# Nanobody substitutions against a Txe/YoeB family toxin

The target is a Txe/YoeB family addiction module toxin from Lactobacillus.

Target sequence: MDLIWTDRAWNEYLTWYSKGESKIVKRINKLIEDIKRHPYTGIGRPEGMQKDSQHRWARRVTHSDRLVYCIEDHRLVIYSCMTHYEGFKNDK

Starting nanobody, numbered sequentially along the chain: DVQLVESGGGLVQPGGSLRLSCAASGDTFGIYGVGWYRQAPGKQRELVATIAILGTTNYADSVKGRFTISRDNAKNTVYLQMNSLRPEDTAVYYCNAKVARPLRPEESYWGQGTLVTVSS

Co-folded model of the target and the binder:
């Protein structure tokens, strides 16, 4: 399964590195590996995002941060990994 | 792999200025921080300045107020503007890039260095 990052997700992932947050980076990597094995169950309290037209899912990175993803054509797409989303509320 | 090429070194008089460039090429997508280091003859390599992907900078005390690190993301290039140069700034200046690798250990890469000589 190919791993795809949006520009936002990639910049957030690199930001965790630049802040020296090695535990958070390791957590994100563990979540990604778990998603590859069981996309909708497993660690990080997987949850389907309500009212999301892209059918995205979230897993907990920290108390306040989520890994937002979907599976598309046998690809794992990471949409964000720093901010908690609840559907489309972040757009404006 | 990432390749780094430093340029802009040379001979300059005390009080003068130089601008160093560090051009990155290759697999640059994972670069999350770039730093300038220097090594004078007979001394250990020391950190001079760093810039993070979001623009946060850090400087060694010996260069604060005189040196400025900046970047141009469109050119994959990081600059070191060196003002009020002193003989003790004489060194080979190296660029270092820190690279994130998803699901793998991070890596860092070094350039070949550029010589700065501050002398009368």
């Amino acid at each position: 399964m190919d791993l795809i990052w949006t520009d936002r997700a990639w910049n957030e992932y690199l930001t965790w590195y630049s802040k020296g947050e090695s535990k958070i980076v390791k957590r994100i990597n563990k979540l990604i590996e778990d998603i590859k094995r069981h996309p909708y169950t497993g660690i990080g309290r997987p949850e389907g995002m309500q009212k999301d037209s892209q059918h995205r899912w979230a897993r907990r990175v920290t108390h306040s941060d989520r890994l937002v993803y979907c599976i598309e054509d046998h690809r794992l797409v990471i949409y964000s990994c720093m901010t908690h989303y609840e559907g489309f509320k972040n757009d404006k | 792999d990432v390749q780094l090429v430093e340029s802009g070194g040379g001979l300059v008089q005390p009080g003068g200025s130089l601008r160093l460039s560090c051009a990155a090429s290759g697999d640059t997508f994972g670069i999350y921080g770039v730093g300038w280091y220097r090594q004078a003859p007979g001394k250990q390599r020391e950190l001079v300045a760093t810039i993070a992907i979001l623009g946060t900078t850090n400087y060694a005390d010996s260069v604060k107020g005189r040196f400025t690190i900046s970047r141009d993301n469109a050119k994959n290039t990081v600059y070191l503007q060196m003002n009020s140069l002193r003989p003790e700034d004489t060194a080979v200046y190296y660029c270092n890039a820190k690279v994130a690798r998803p699901l793998r250990p991070e890596e860092s890469y070094w350039g070949q260095g550029t010589l700065v000589t501050v002398s009368s």

All structures and binding effects here are computed predictions, not measurements.

## Design 1

Is it correct that I53V/R101K/L103E outperforms the starting reference? The binder's Ile53 (CDR2) contacts target Leu14. In CDR3, Arg101 grazes target Tyr13 and Tyr17, while Leu103 rests against target Asn29, Ile32 and Glu33.

Prediction: Incorrect; it underperforms badly, with no reliable pose. A carboxylate at 103 may be unwelcome beside the target's nonpolar Ile32 and acidic Glu33.

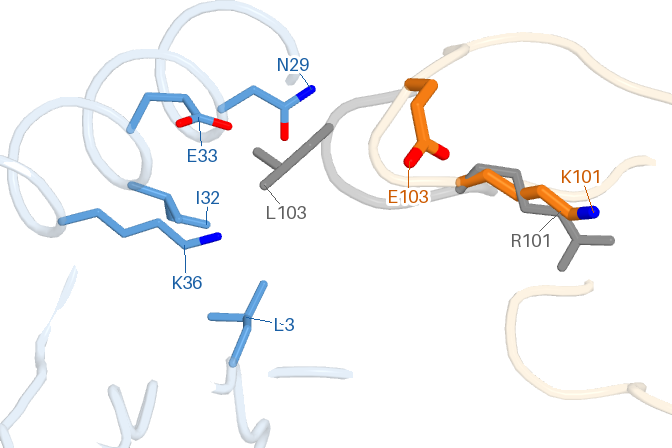
L103E/R101K with target Asn29, Ile32 and Glu33; close-ups show old side chains gray, new ones orange and target residues blue. In every panel, a dashed line is a polar contact in that particular model; a bond that most other predictions lack is treated as absent in the text.

## Design 2

Is the interaction likely to be reinforced by G30M/E106W? Binder Gly30 (CDR1) brushes target Trp10 and Leu14, and Glu106 (CDR3) leans on target Tyr17.

Prediction: No, it is likely much undermined. The complex becomes uncertain, perhaps because neither position has room for more bulk.

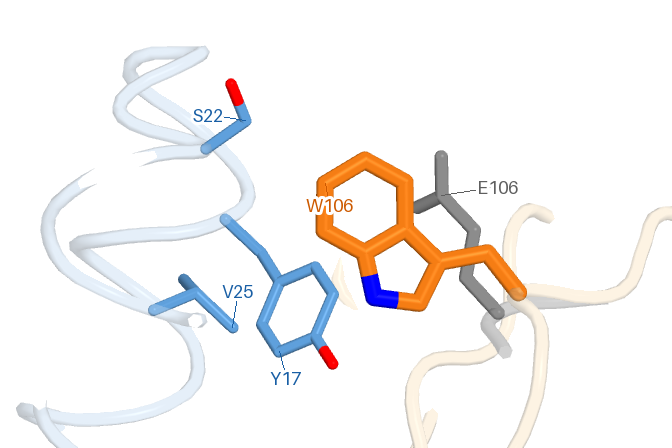
E106W with target Tyr17, Ser22 and Val25.

## Design 3

Would F29W/P102E be a gain or a loss? Binder Phe29 (CDR1) makes a backbone hydrogen bond with target Trp10. Pro102 (CDR3) nestles against target Trp5, Trp10 and Tyr13.

Prediction: A large loss, with no convincing arrangement. Glutamate probably suits this aromatic patch poorly and lacks proline's rigidity.

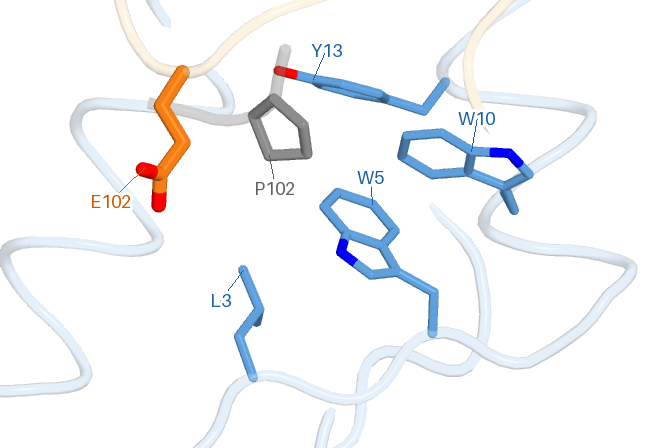
P102E with target Trp5, Trp10 and Tyr13.

## Design 4

What does G30R/L54R do to binding? Binder Gly30 lies at the edge of target Trp10 and Leu14, and Leu54 (CDR2) touches target Thr15.

Prediction: It weakens binding sharply and leaves the pose unresolved. Two long, charged side chains may be hard to accommodate against this helix.

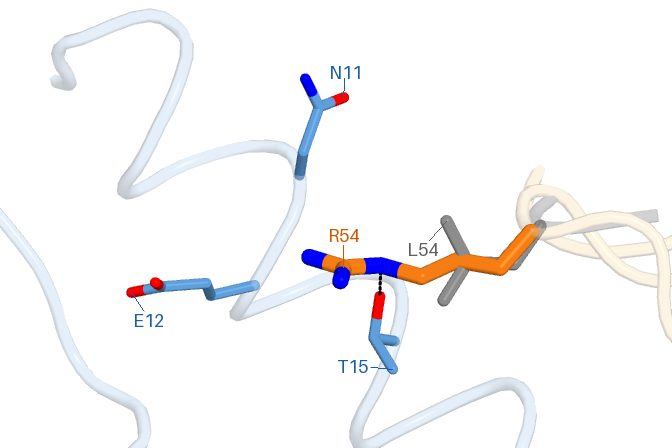
L54R with target Asn11, Glu12 and Thr15.

## Design 5

Is it correct that Y32L/L54N/A100E outperforms the reference? Binder Tyr32 (CDR1) covers target Leu14, Tyr17 and Ser18. Leu54 meets target Thr15, and Ala100 (CDR3) meets target Tyr17.

Prediction: Incorrect; it falls far short, without a dependable pose. Losing an aromatic ring and adding a charge beside target Tyr17 could both contribute.

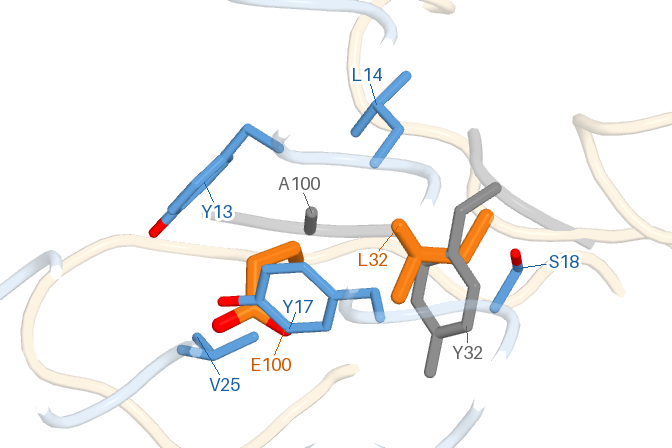
A100E/Y32L with target Leu14, Tyr17 and Ser18.

## Design 6

Is the interaction likely to be reinforced by Y32F/I53L/E106P? Binder Tyr32 spans target Leu14, Tyr17 and Ser18, Ile53 contacts target Leu14, and Glu106 contacts target Tyr17.

Prediction: Yes, likely reinforced, and this becomes the reference. Phe32 and Pro106 both pack against target Tyr17, though Phe32 gives up its other partners. Leu53 keeps target Leu14 and adds a backbone hydrogen bond with target Ser18.

Binder Leu103 trades target Glu33 for Leu3 and gains a backbone hydrogen bond with target Tyr13, which Pro102 stops touching. Proline may steady CDR3, but no substitution can be credited alone.

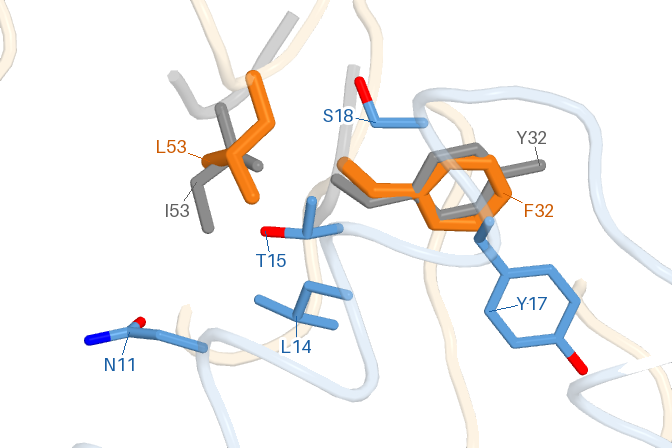
I53L/Y32F with target Leu14, Tyr17 and Ser18.

## Design 7

Would L103Y/R104F/P106D be a gain or a loss? Binder Leu103 contacts target Leu3, Asn29 and Ile32 and bonds with Tyr13. Arg104 (CDR3) skims target Tyr17 and Asn29, and Pro106 sits on target Tyr17.

Prediction: A heavy loss, with no trustworthy pose. Two new aromatic rings and the removal of proline may reshape CDR3.

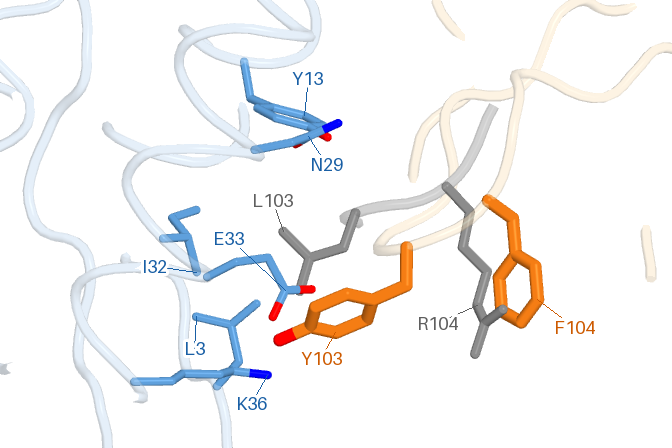
L103Y/R104F with target Leu3, Asn29 and Ile32.

## Design 8

What does F29H/P102M do to binding? Binder Phe29 has its backbone hydrogen bond with target Trp10, and Pro102 lies against target Trp5 and Trp10.

Prediction: It weakens binding greatly. His29 keeps that bond and adds packing and further hydrogen bonding with target Trp10. Met102, however, swaps target Trp10 for Leu3, and binder Leu103 loses its bond with target Tyr13. Disturbing CDR3 may outweigh the additions in CDR1.

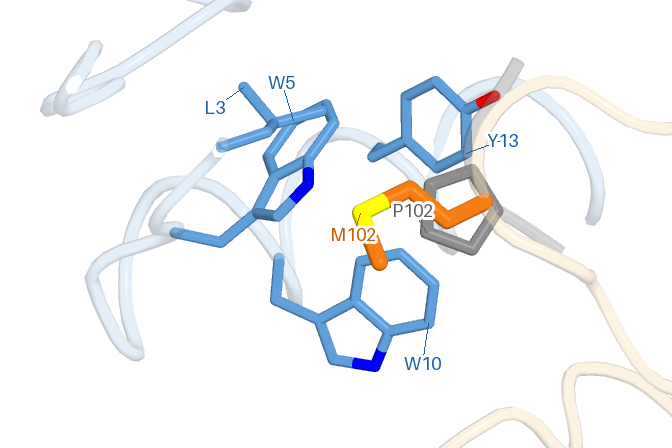
P102M with target Leu3, Trp5 and Trp10.

## Design 9

Is it correct that F29W/L103D/P106Q outperforms the reference? Binder Phe29 bonds with target Trp10, Leu103 engages target Leu3, Tyr13, Asn29 and Ile32, and Pro106 touches target Tyr17.

Prediction: Incorrect; it does far worse, and its placement is uncertain. Like glutamate earlier, aspartate at 103 probably puts charge where nonpolar packing is preferred.

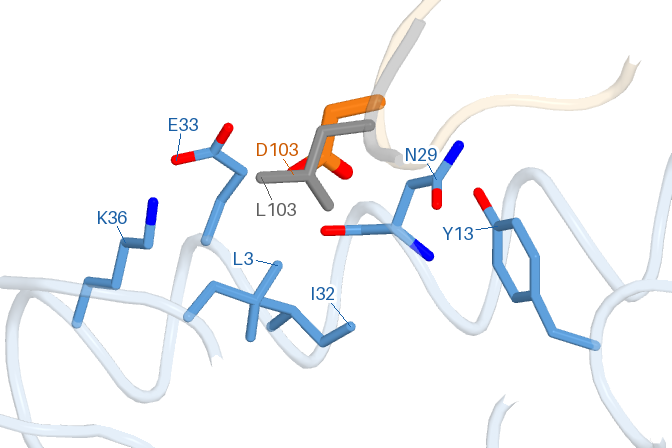
L103D with target Leu3, Tyr13 and Ile32.

## Design 10

Is the interaction likely to be reinforced by F29W/L53Q? Binder Phe29 and Leu53 make backbone hydrogen bonds with target Trp10 and Ser18, respectively, and Leu53 also contacts target Leu14.

Prediction: No, likely left about as is, so the reference stays. Trp29 keeps its bond and adds packing with target Trp10. Gln53 retains target Leu14 but loses the bond. These effects may cancel, and the result suggests that F29W was not the main problem in designs 3 and 9.

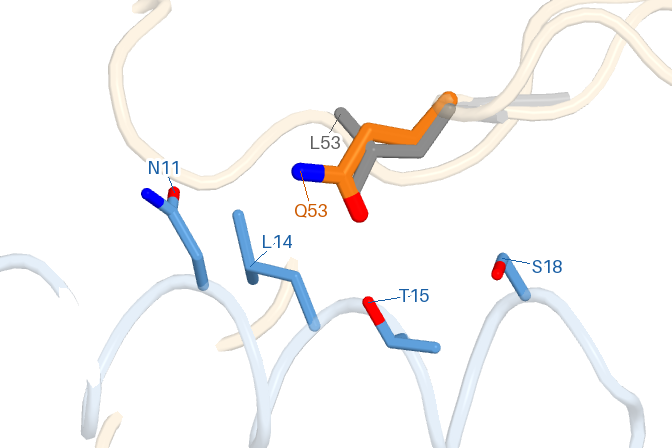
L53Q with target Leu14, Thr15 and Ser18.

## Design 11

Would I31V/L53P be a gain or a loss? Binder Ile31 (CDR1) just reaches target Leu14, while Leu53 packs against it and bonds with target Ser18.

Prediction: A steep loss, with no clear pose. Proline lacks a backbone NH and restricts the chain, so it may distort CDR2.

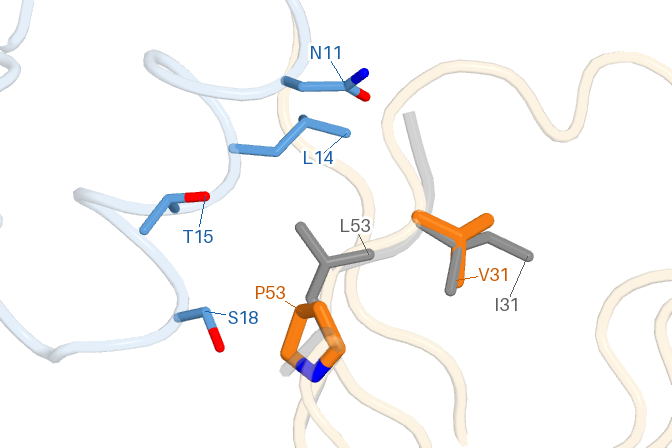
L53P/I31V with target Leu14 and Ser18.

## Design 12

What does F32M/A100V do to binding? Binder Phe32 and Ala100 both adjoin target Tyr17.

Prediction: It weakens binding severely, leaving no credible pose. As in design 5, position 32 loses its ring while position 100 grows, so either change could be responsible.

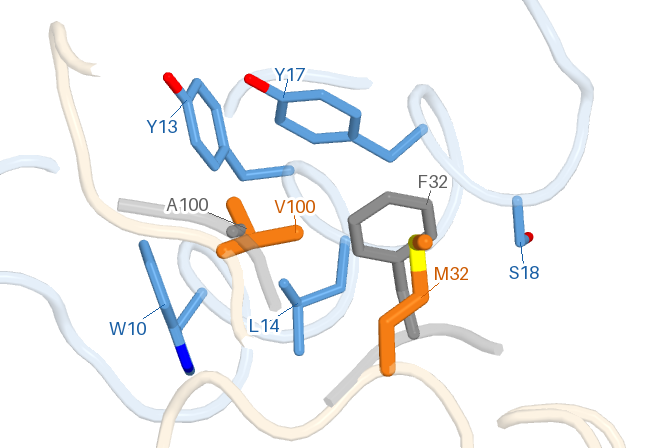
A100V/F32M with target Trp10, Leu14 and Tyr17.

## Design 13

Is it correct that F29L/A52G outperforms the reference? Binder Phe29 holds target Trp10 through a backbone hydrogen bond, and Ala52 (CDR2) grazes target Ser18.

Prediction: Correct; it does better and becomes the reference. Leu29 keeps the bond, and Gly52 still only skirts target Ser18. Binder Phe32 gains packing and a backbone hydrogen bond with that serine. The smaller side chains may let the loops settle closer, though their separate effects are unknown.

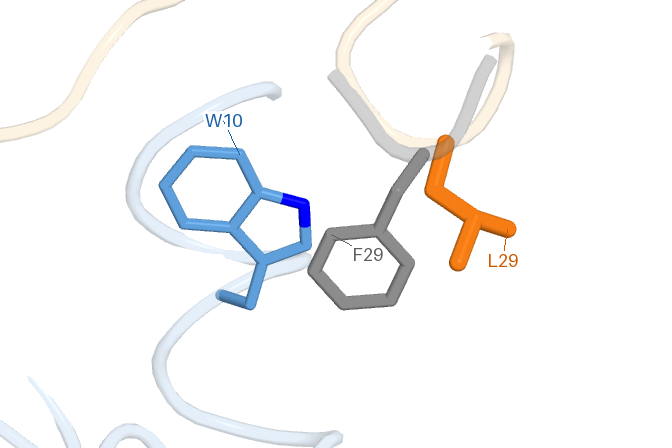
F29L with target Trp10.

## Design 14

Is the interaction likely to be reinforced by G30R/F32Y/L53F? Binder Gly30 brushes target Trp10 and Leu14. Phe32 covers target Leu14, Tyr17 and Ser18, and Leu53 touches target Leu14. Both bond with target Ser18.

Prediction: No, likely undermined. Arg30 reaches target Trp10, Phe53 adds target Asn11, and Leu54 picks up target Thr15. Yet Tyr32 loses its hold on target Ser18, and Leu103 loses its bond with target Tyr13. The added bulk may shift the binder enough to break these bonds.

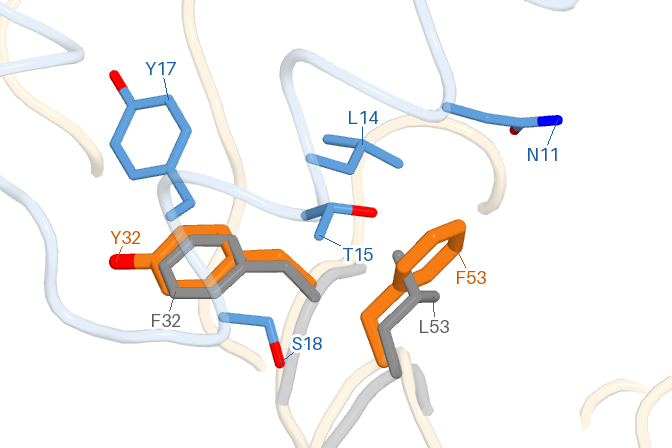
L53F/F32Y with target Asn11, Leu14, Tyr17 and Ser18.

## Design 15

Would L53I/L103F be a gain or a loss? Binder Leu53 contacts target Leu14 and bonds with Ser18. Leu103 contacts target Leu3, Asn29 and Ile32 and bonds with Tyr13.

Prediction: A loss. Ile53 keeps its partners and, along with Leu54, reaches target Thr15. Phe103 adds target Glu33 but forfeits the bond with target Tyr13, while Ala100 loses a contact with target Trp10. The larger ring may push CDR3 out of place.

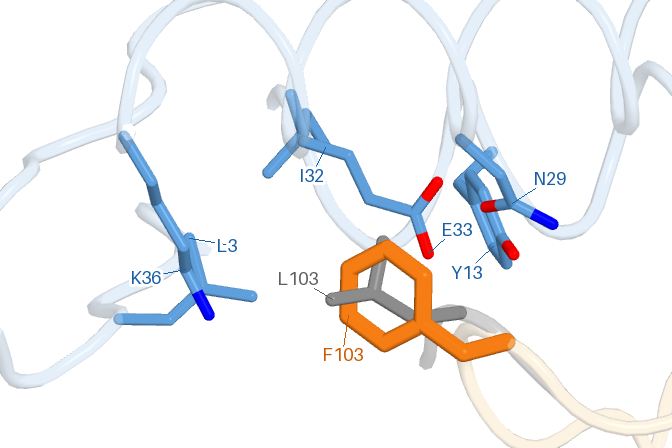
L103F with target Tyr13, Ile32 and Glu33.

## Design 16

What does G30N/P106F do to binding? Binder Gly30 lightly touches target Trp10 and Leu14, and Pro106 rests on target Tyr17.

Prediction: It weakens binding substantially, and no reliable complex emerges. Glycine and proline may each support a loop shape that their replacements cannot.

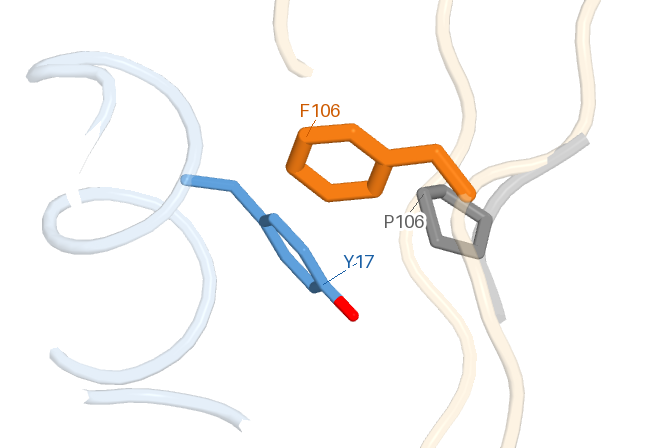
P106F with target Tyr17.

## Design 17

Is it correct that L29G/L53I/L103H outperforms the reference? Binder Leu29 bonds with target Trp10, Leu53 engages target Leu14 and Ser18, and Leu103 engages target Leu3, Tyr13, Asn29 and Ile32.

Prediction: Incorrect; it trails far behind, with its pose in doubt. Glycine may loosen CDR1, and polar histidine may fit poorly between the target's Leu3 and Ile32.

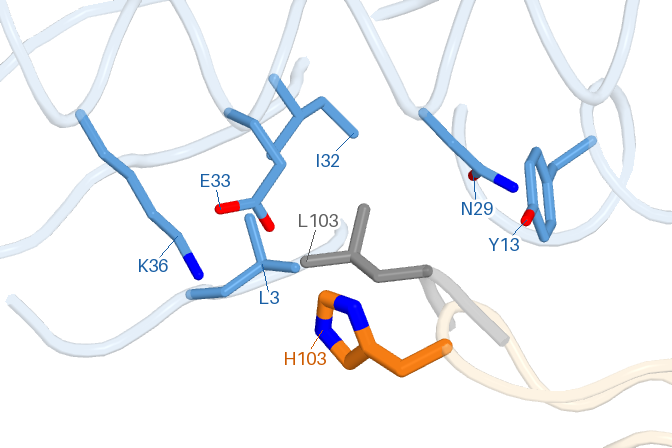
L103H with target Leu3, Tyr13 and Ile32.

## What this target wants from a binder

The best is design 13, which carries F29L/Y32F/A52G/I53L/E106P. It is predicted to bind far better than the starting nanobody, with a confidently modelled interface.

Final sequence: DVQLVESGGGLVQPGGSLRLSCAASGDTLGIFGVGWYRQAPGKQRELVATIGLLGTTNYADSVKGRFTISRDNAKNTVYLQMNSLRPEDTAVYYCNAKVARPLRPPESYWGQGTLVTVSS

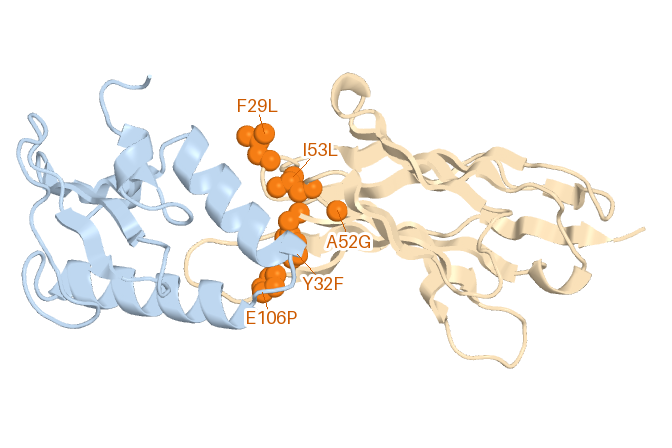
The final complex, with the target pale blue, the binder pale orange and side chains that differ from the start as orange spheres.

The predictions favor nonpolar side chains along the target helix running through Trp10, Tyr13, Leu14, Tyr17 and Ser18, supported by backbone hydrogen bonds. In CDR1 and CDR2, they favor Phe32 over target Leu14, Tyr17 and Ser18, and Leu53 against target Leu14 and Ser18. Position 29 bonds with target Trp10 through the backbone and appears to accept leucine, phenylalanine or tryptophan.

In CDR3, they favor a small Ala100 beside target Trp10 and Tyr17, a rigid Pro102 on target Trp5 and Trp10, and Pro106 on target Tyr17. Leucine at 103 suits target Leu3, Asn29 and Ile32 while keeping the bond with target Tyr13.

The predictions disfavor acidic residues at binder positions 100, 102 and 103, rings at 103, proline at 53, and replacing Gly30 or Pro106. These substitutions all came in combinations, so individual blame is uncertain. Extra contacts did not improve predicted binding in any design that lost the bond with target Tyr13.